Student: What surface does the binder cover? The target is a muconolactone isomerase domain-containing protein from Acidobacteriota: MQFLVLTERKTDHFPAEEWTRERIAAEGQRVRELYGAGVVRSIWRRKDKPGAALLIEASSEAAAREAIESLPLAKLGMISFPVVTELEPYPALGPS
The starting nanobody is: QVQLVESGGGLVQAGGSLRLSCGASGTIFKFIGMGWYRQASGKQRELVASILKDDSTGYADSVKGRFTISRDNAKNTVYLQMNSLKPEDTAVYYCKALVKPRGEYKEYWGQGTQVTVSS

Predicted starting complex, target first:
Amino acid sequence: MQFLVLTERKTDHFPAEEWTRERIAAEGQRVRELYGAGVVRSIWRRKDKPGAALLIEASSEAAAREAIESLPLAKLGMISFPVVTELEPYPALGPS
Amino acid sequence: QVQLVESGGGLVQAGGSLRLSCGASGTIFKFIGMGWYRQASGKQRELVASILKDDSTGYADSVKGRFTISRDNAKNTVYLQMNSLKPEDTAVYYCKALVKPRGEYKEYWGQGTQVTVSS
């Protein structure tokens, strides 16, 4: 199953100095691990606010949430997940 | 509720050192981190140093190499070791604690302690 996840960085509680090179690098490393495992299929930076959009491949919503919660910034409470929703193929692009 | 109590502020000559302490009284539930902010007269409050629940730290560029934040492993108590103090470090220093008890963030702030660095 595929899930759309939108994240938000909690910049209202974490000033710029808290987004250290080390914390950002740890986040990037975990994203690369999840990508290599086929769990993160795509990830983009959001242009509307600080955060990311992710396409997650998981067996359930619980598994998708577990993968997202394994992100270092999520473990630290530095990001939130306002959108987690399962996707299905849009009918117009399926078999006719 | 959490109350934060700062101590260790005072008057010191340039080049000197001070150690600030911040102890939390009350229950800290769903702890995220603690930090030190400062506000000089007529300026906005700025982050000085922070330490999160994984013990990772962040510092303002102006204090890197001179200030060290640390945390007591047994308590939600943080320390700020301030070395090589400059007159520009003169400010009221505030302790902050951040928690997320029910998915919503809460910030707790101390009353502040004055640090004055004389030339």

Tutor: It covers a patch of loops and helices. Target H13, F14 and P15 lie in a loop, followed by helical E17, E18 and R23, while K75, L76 and G77 form another edge. Numbering runs sequentially along each chain, with no antibody scheme. All structures and binding verdicts here are computed, and none has experimental support.

Student: Each round alters the baseline, the best design so far. What does I32L+K100R do to the nanobody?

Tutor: Computed binding goes up, and this becomes the baseline. In CDR1, I32 lies against target F14, whereas L32 rests on G77. In CDR3, K100 has no stable contact, and R100 only grazes target A74, G77 and I79. Leucine's different branching may fit better, but neither replacement can be credited separately.

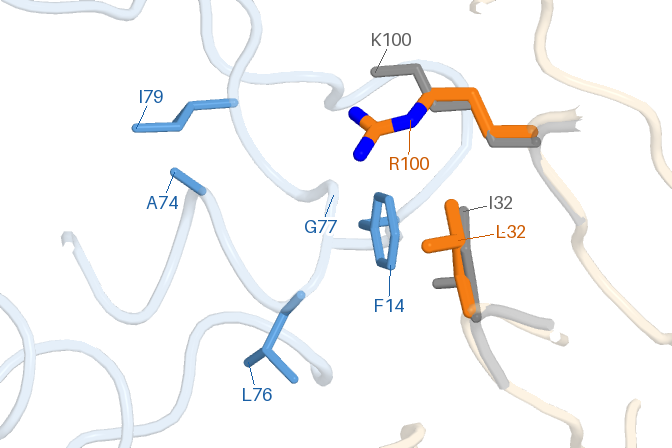
I32L+K100R near target F14, G77 and I79, with old side chains gray, new ones orange and target residues blue. The close-ups each come from a single predicted structure, whose polar contacts are dashed; the discussion ignores those that don't recur across predictions.

Student: What about G33K, next along CDR1?

Tutor: It is expected to reduce affinity sharply. Glycine has no lasting contact, while lysine packs against target F14 and E18, forms a salt bridge with E18 and hydrogen-bonds to the H13 backbone. However, binder K96 loses its own bond to that backbone, so the lysines may compete.

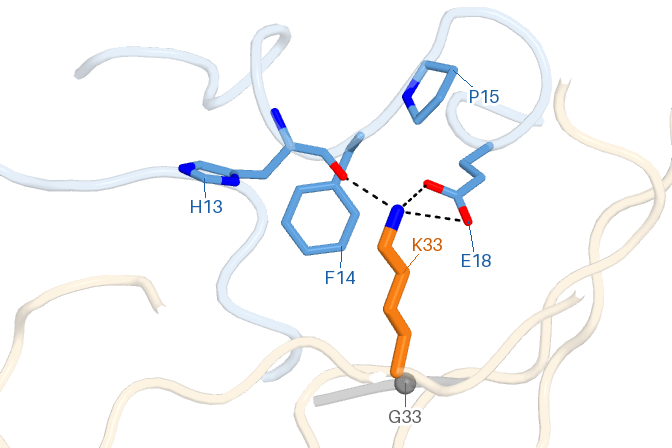
G33K with target H13, F14, P15 and E18.

Student: And G33K+G58A?

Tutor: This pair is far inferior by the score. G58 in CDR2 only skims target E17, T20 and R23 in the baseline, and the variant has no reliable placement from which to read new contacts. G33K is a suspect, given its result alone.

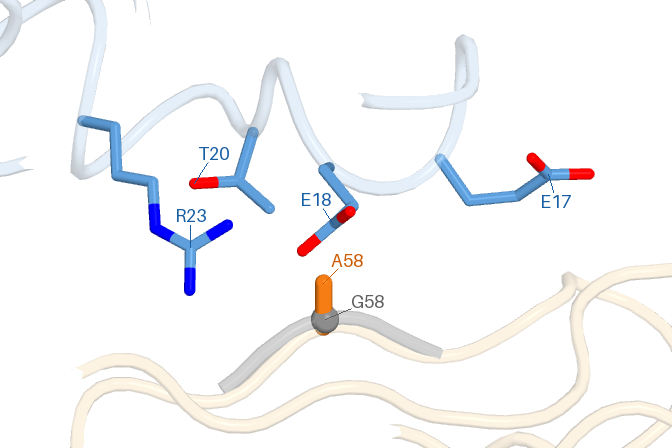
G58A overlaid on the earlier pose, near target E17, E18, T20 and R23.

Student: How does L52Y+S56W fare in CDR2?

Tutor: Computed binding drops steeply. L52 nestles against target F14, R23, L76 and M78, and S56 hydrogen-bonds to R23 through both backbone and side chain. Two large rings may crowd that space, but the new pose is uncertain and their effects cannot be separated.

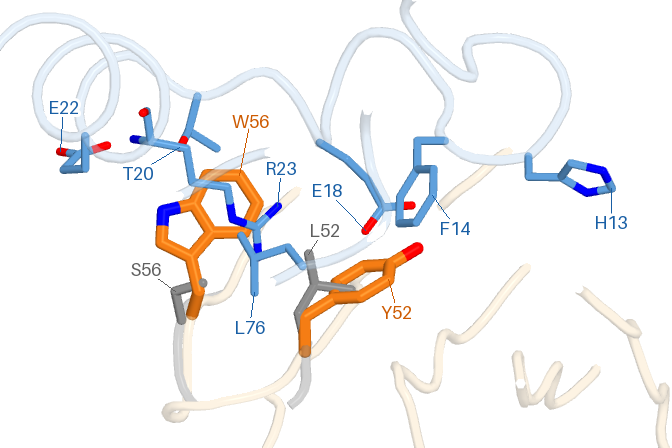
L52Y+S56W overlaid on the earlier pose, near target F14, E18, R23 and L76.

Student: What does G58A do by itself?

Tutor: It is expected to enhance affinity, so it joins I32L+K100R in the baseline. Alanine brushes the same target residues as glycine, plus E18. Such faint contacts explain little, though a methyl group may fill a small gap or steady the backbone.

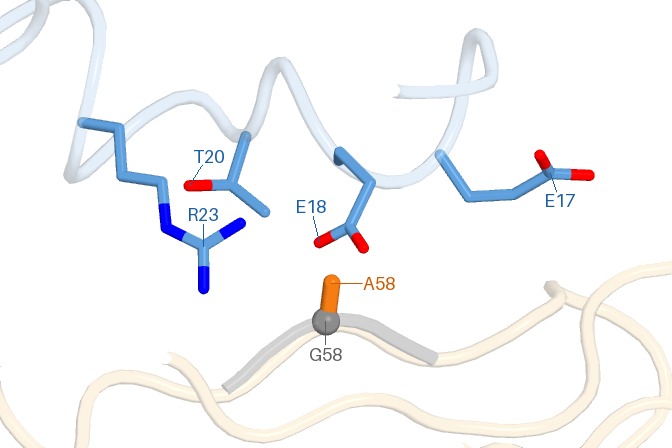
G58A with target E17, E18, T20 and R23.

Student: What happens with E107D in CDR3?

Tutor: Computed binding goes down a long way. E107 hydrogen-bonds to target H13 and packs against it, while D107 holds no steady contact. Aspartate keeps the charge but is one carbon shorter, which may make the histidine harder to reach.

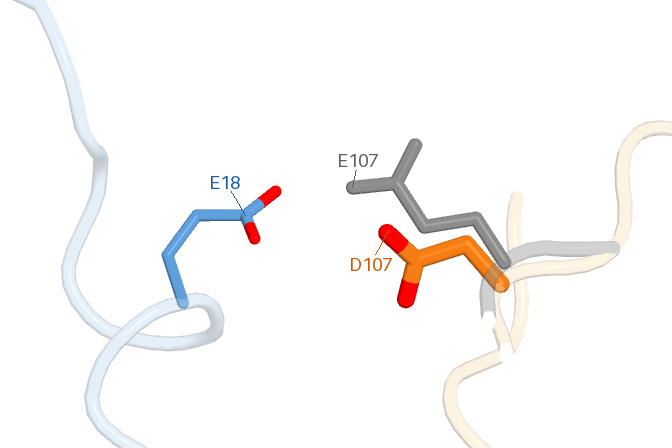
E107D near target E18, with the old binder overlaid on the new pose.

Student: And L52E?

Tutor: By the score, it is much inferior, with no dependable pose. Leucine touches target F14, R23 and L76. Glutamate could in principle pair with the arginine, but it probably pays heavily for putting a charge between two hydrophobic side chains.

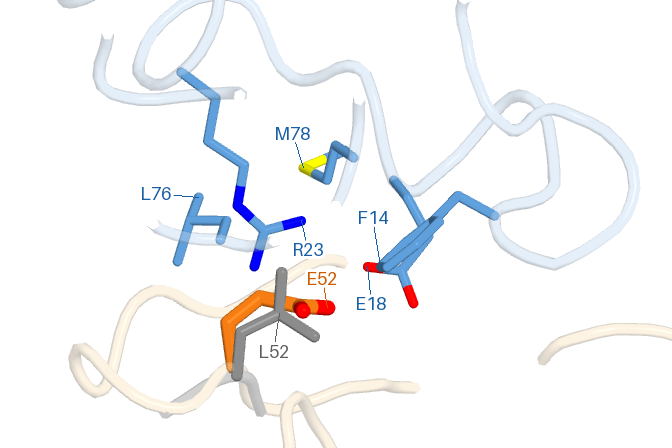
L52E overlaid on the earlier pose, among target F14, R23, L76 and M78.

Student: How about K106N in CDR3?

Tutor: A large loss of affinity is predicted. K106 has no persistent target contact, yet the asparagine variant cannot be placed with confidence. The contacts do not explain this, though an effect on loop shape is possible.

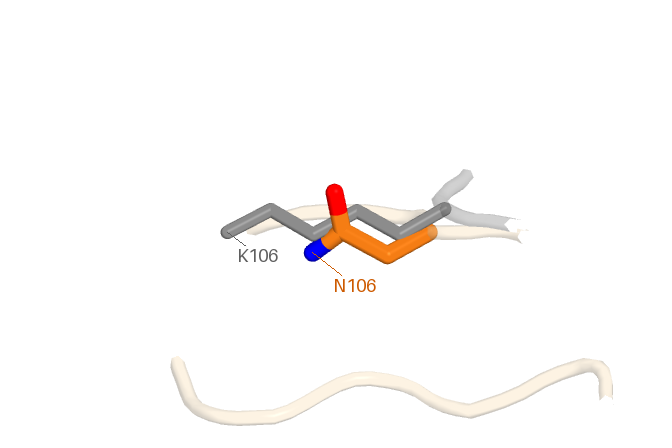
K106N overlaid on the earlier pose, with no target residue close enough to draw.

Student: What comes of K53I+E107D?

Tutor: Computed binding stays about level, and the baseline is retained. K53 in CDR2 hydrogen-bonds to the target K75 backbone and packs on L76, whereas isoleucine merely grazes both. Here D107 does hydrogen-bond to H13, so aspartate can reach it in some settings. Why K53I offsets the penalty of E107D is unclear.

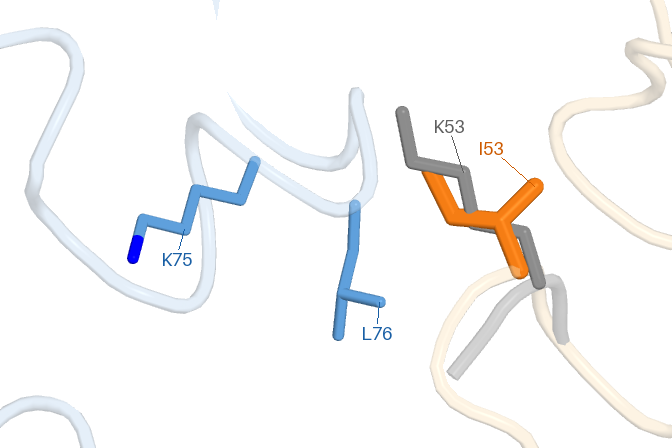
K53I beside target K75 and L76.

Student: And K53T?

Tutor: Expected affinity is essentially unchanged. The short threonine gives up the bond to target K75 and makes only glancing contact with K75 and L76. That lysine bond therefore seems dispensable.

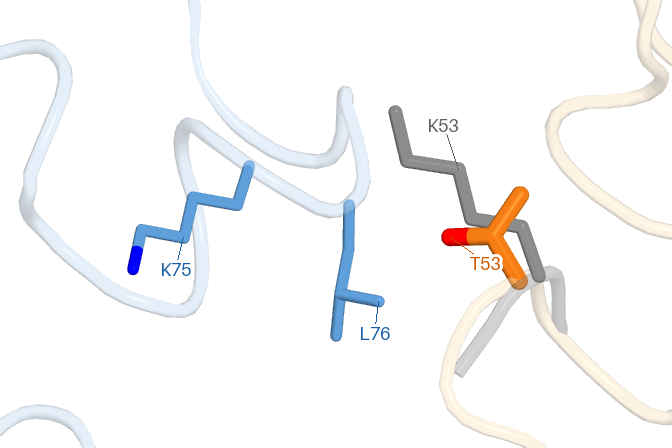
K53T beside target K75 and L76.

Student: What does R100Y do?

Tutor: It sends computed binding far down. R100 just brushes target I79, and the tyrosine variant has no trustworthy pose. CDR3 may favor a flexible, charged residue here over a ring, but so light a contact cannot establish the cause.

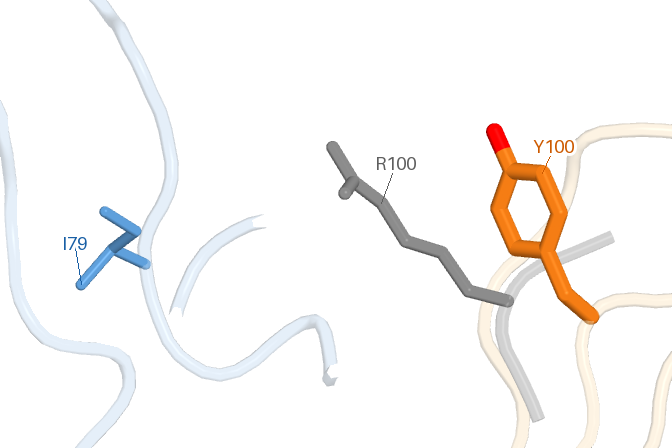
R100Y overlaid on the earlier pose, near target I79.

Student: How does K53L compare?

Tutor: It roughly ties with the baseline by the score, and is not adopted. Leucine keeps the packing on target L76 but cannot make lysine's hydrogen bond to K75. Again, the position appears not to need a positive charge.

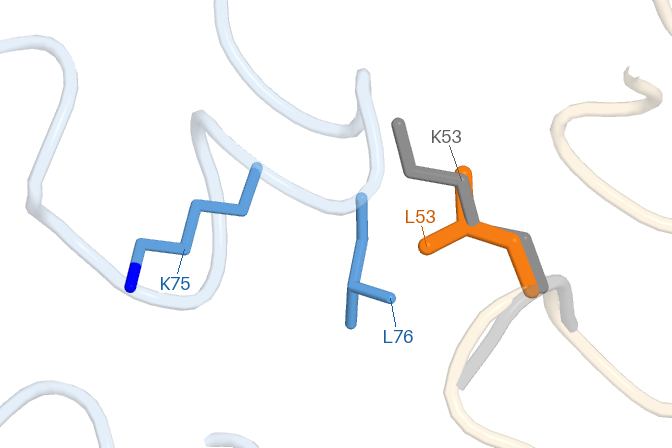
K53L beside target K75 and L76.

Student: What about L32D?

Tutor: This replacement is expected to reduce affinity greatly. L32 rests on target G77, and with aspartate the binder's placement becomes doubtful. Glycine offers no side chain to partner a carboxylate, so a nonpolar residue probably suits this spot better.

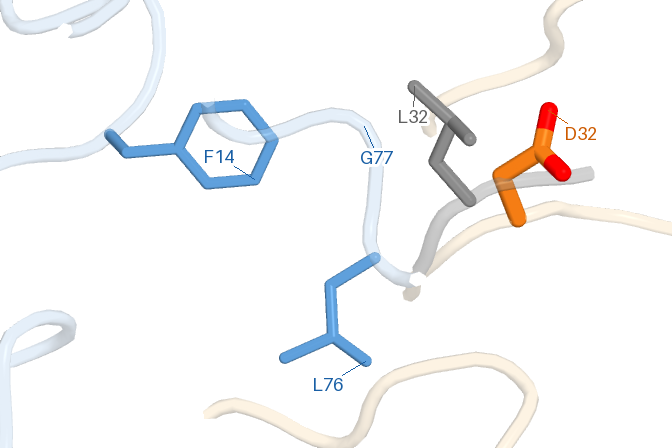
L32D near target F14, L76 and G77.

Student: And G33K+E107D together?

Tutor: The combination is far inferior by the score and yields no convincing pose. It adds a long side chain where glycine has no steady contact and shortens the acid that holds target H13. Each also fares badly alone, and both may disturb the contacts around that histidine.

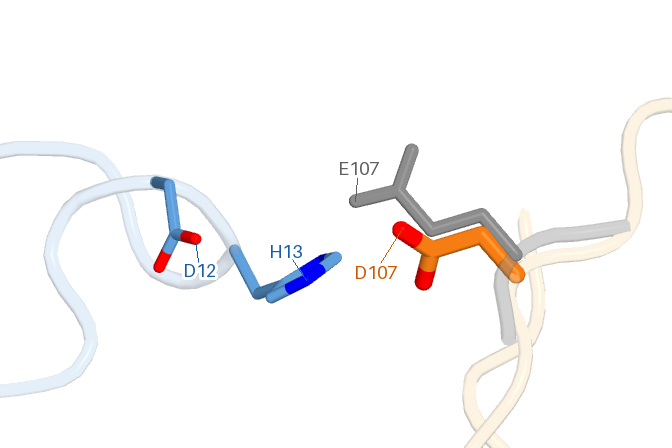
E107D overlaid on the earlier pose, near target D12 and H13.

Student: What is the effect of L98D in CDR3?

Tutor: Computed binding falls heavily. Leucine packs against the rings of target H13 and F14, while aspartate scarcely reaches F14. Packing also disappears between binder L32 and target G77, binder K53 and target L76, and binder Y105 and target K10. This suggests L98 helps seat the wider interface.

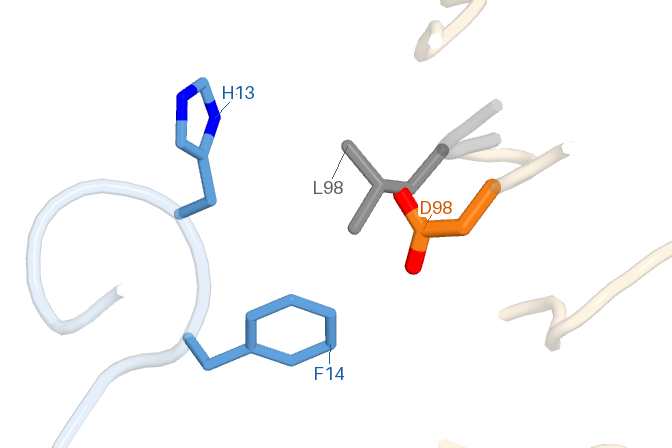
L98D with target H13 and F14.

Student: How does G33K+K53I fare?

Tutor: Predicted affinity is about the same, so the baseline stands. K33 again bonds to the target H13 backbone, packs on F14 and E18, and forms the E18 salt bridge. I53 packs on L76 without the K75 bond. Binder A58 gains packing on E18, while Y37 loses P15 and K96 loses H13.

Since the K96 bond is lost here too, its loss cannot fully explain G33K's poor result alone. As with E107D, K53I accompanies a recovery that the contacts leave unexplained.

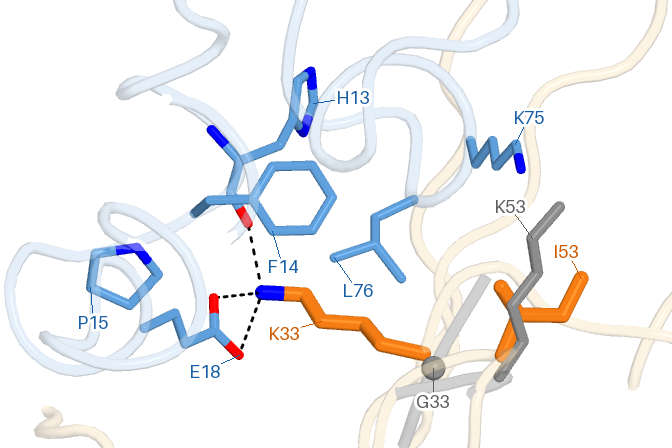
G33K+K53I with target H13, F14, P15, E18, K75 and L76.

Student: What about S56R?

Tutor: Computed binding goes down. Arginine keeps the backbone hydrogen bond to target R23 but loses serine's side-chain bond, and brings like charges close. Binder D54 gains a salt bridge with R23, and S50 and L52 gain packing on E18, but L47 loses E18 and L52 loses L76. The gains apparently fail to cover the losses.

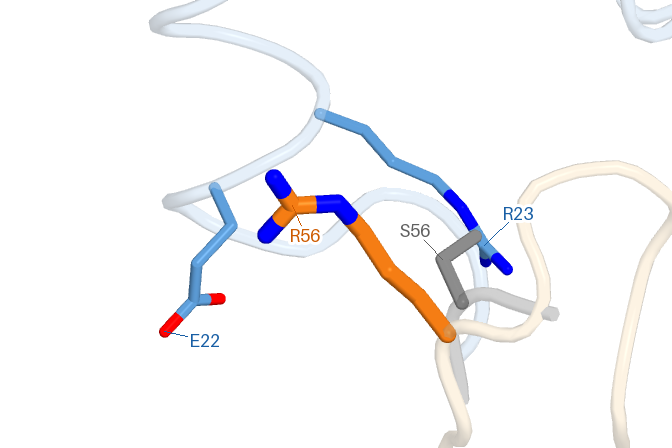
S56R near target E22 and R23.

Student: And L32F?

Tutor: It is expected to reduce affinity substantially. Leucine's contact with target G77 gives way to an unresolved binding pose. Phenylalanine is also hydrophobic, so I infer that size and shape matter here as well.

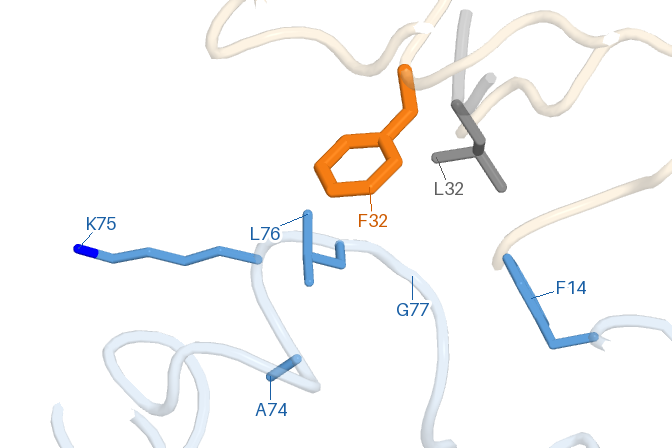
L32F near target F14, K75, L76 and G77.

Student: What does G33K+L98V give?

Tutor: A design far inferior by the score. K33 makes its familiar contacts with target H13, F14 and E18, but the shorter V98 loses leucine's hold on H13 and F14. The bonds from binder K53 and K96 to the target backbone vanish too. Valine may lack reach, though G33K prevents a separate verdict on it.

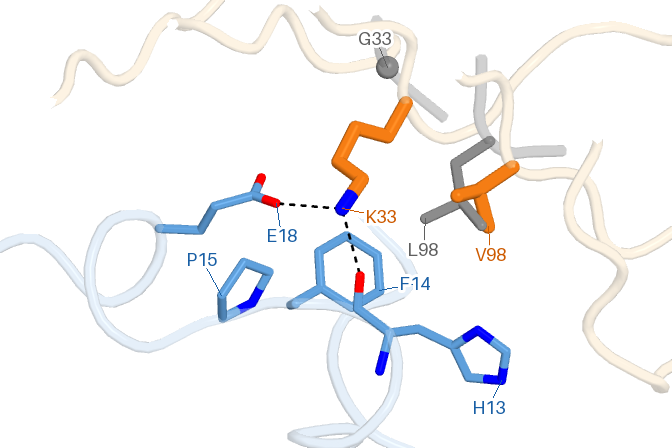
G33K+L98V with target H13, F14, P15 and E18.

Student: Which design comes out best overall?

Tutor: The one carrying I32L+K100R+G58A, which has a confidently predicted interface and far higher computed binding than the start: QVQLVESGGGLVQAGGSLRLSCGASGTIFKFLGMGWYRQASGKQRELVASILKDDSTAYADSVKGRFTISRDNAKNTVYLQMNSLKPEDTAVYYCKALVRPRGEYKEYWGQGTQVTVSS

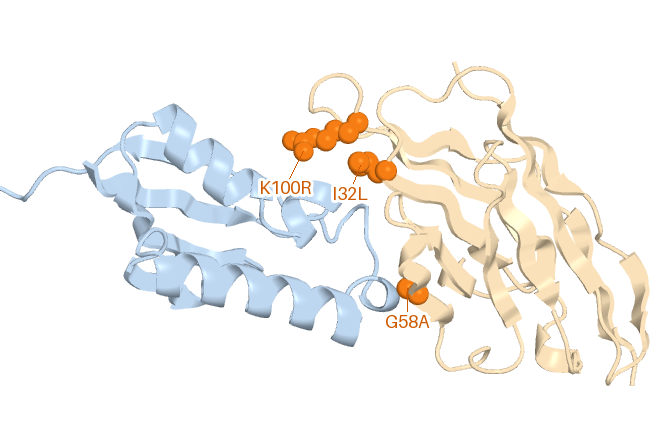
The whole final complex, with the target pale blue, the binder pale orange and side chains that differ from the start as orange spheres.

Student: So what does this target want from a binder?

Tutor: The predictions favor leucines at binder positions 52 and 98, covering target F14 along with L76 and H13 respectively, and another at 32 against G77. Polar partners surround them: S56 for target R23, S50 for E18, and E107 and K96 for H13. Binder Y105 bonds to the G77 backbone, and framework Y37 and L47 cover P15, although S50, K96, Y105, Y37 and L47 are never replaced in these rounds.

The predictions also favor alanine at 58, and keeping R100 and K106 despite their scant contact. Position 53 is permissive, accepting polar or aliphatic side chains. They disfavor acids at 32, 52 and 98, phenylalanine at 32, tyrosine at 100, arginine at 56, and the aromatic pair at 52 and 56. Lysine at 33 and aspartate at 107 are best avoided too, since they only break even alongside K53I, even when lysine adds a salt bridge.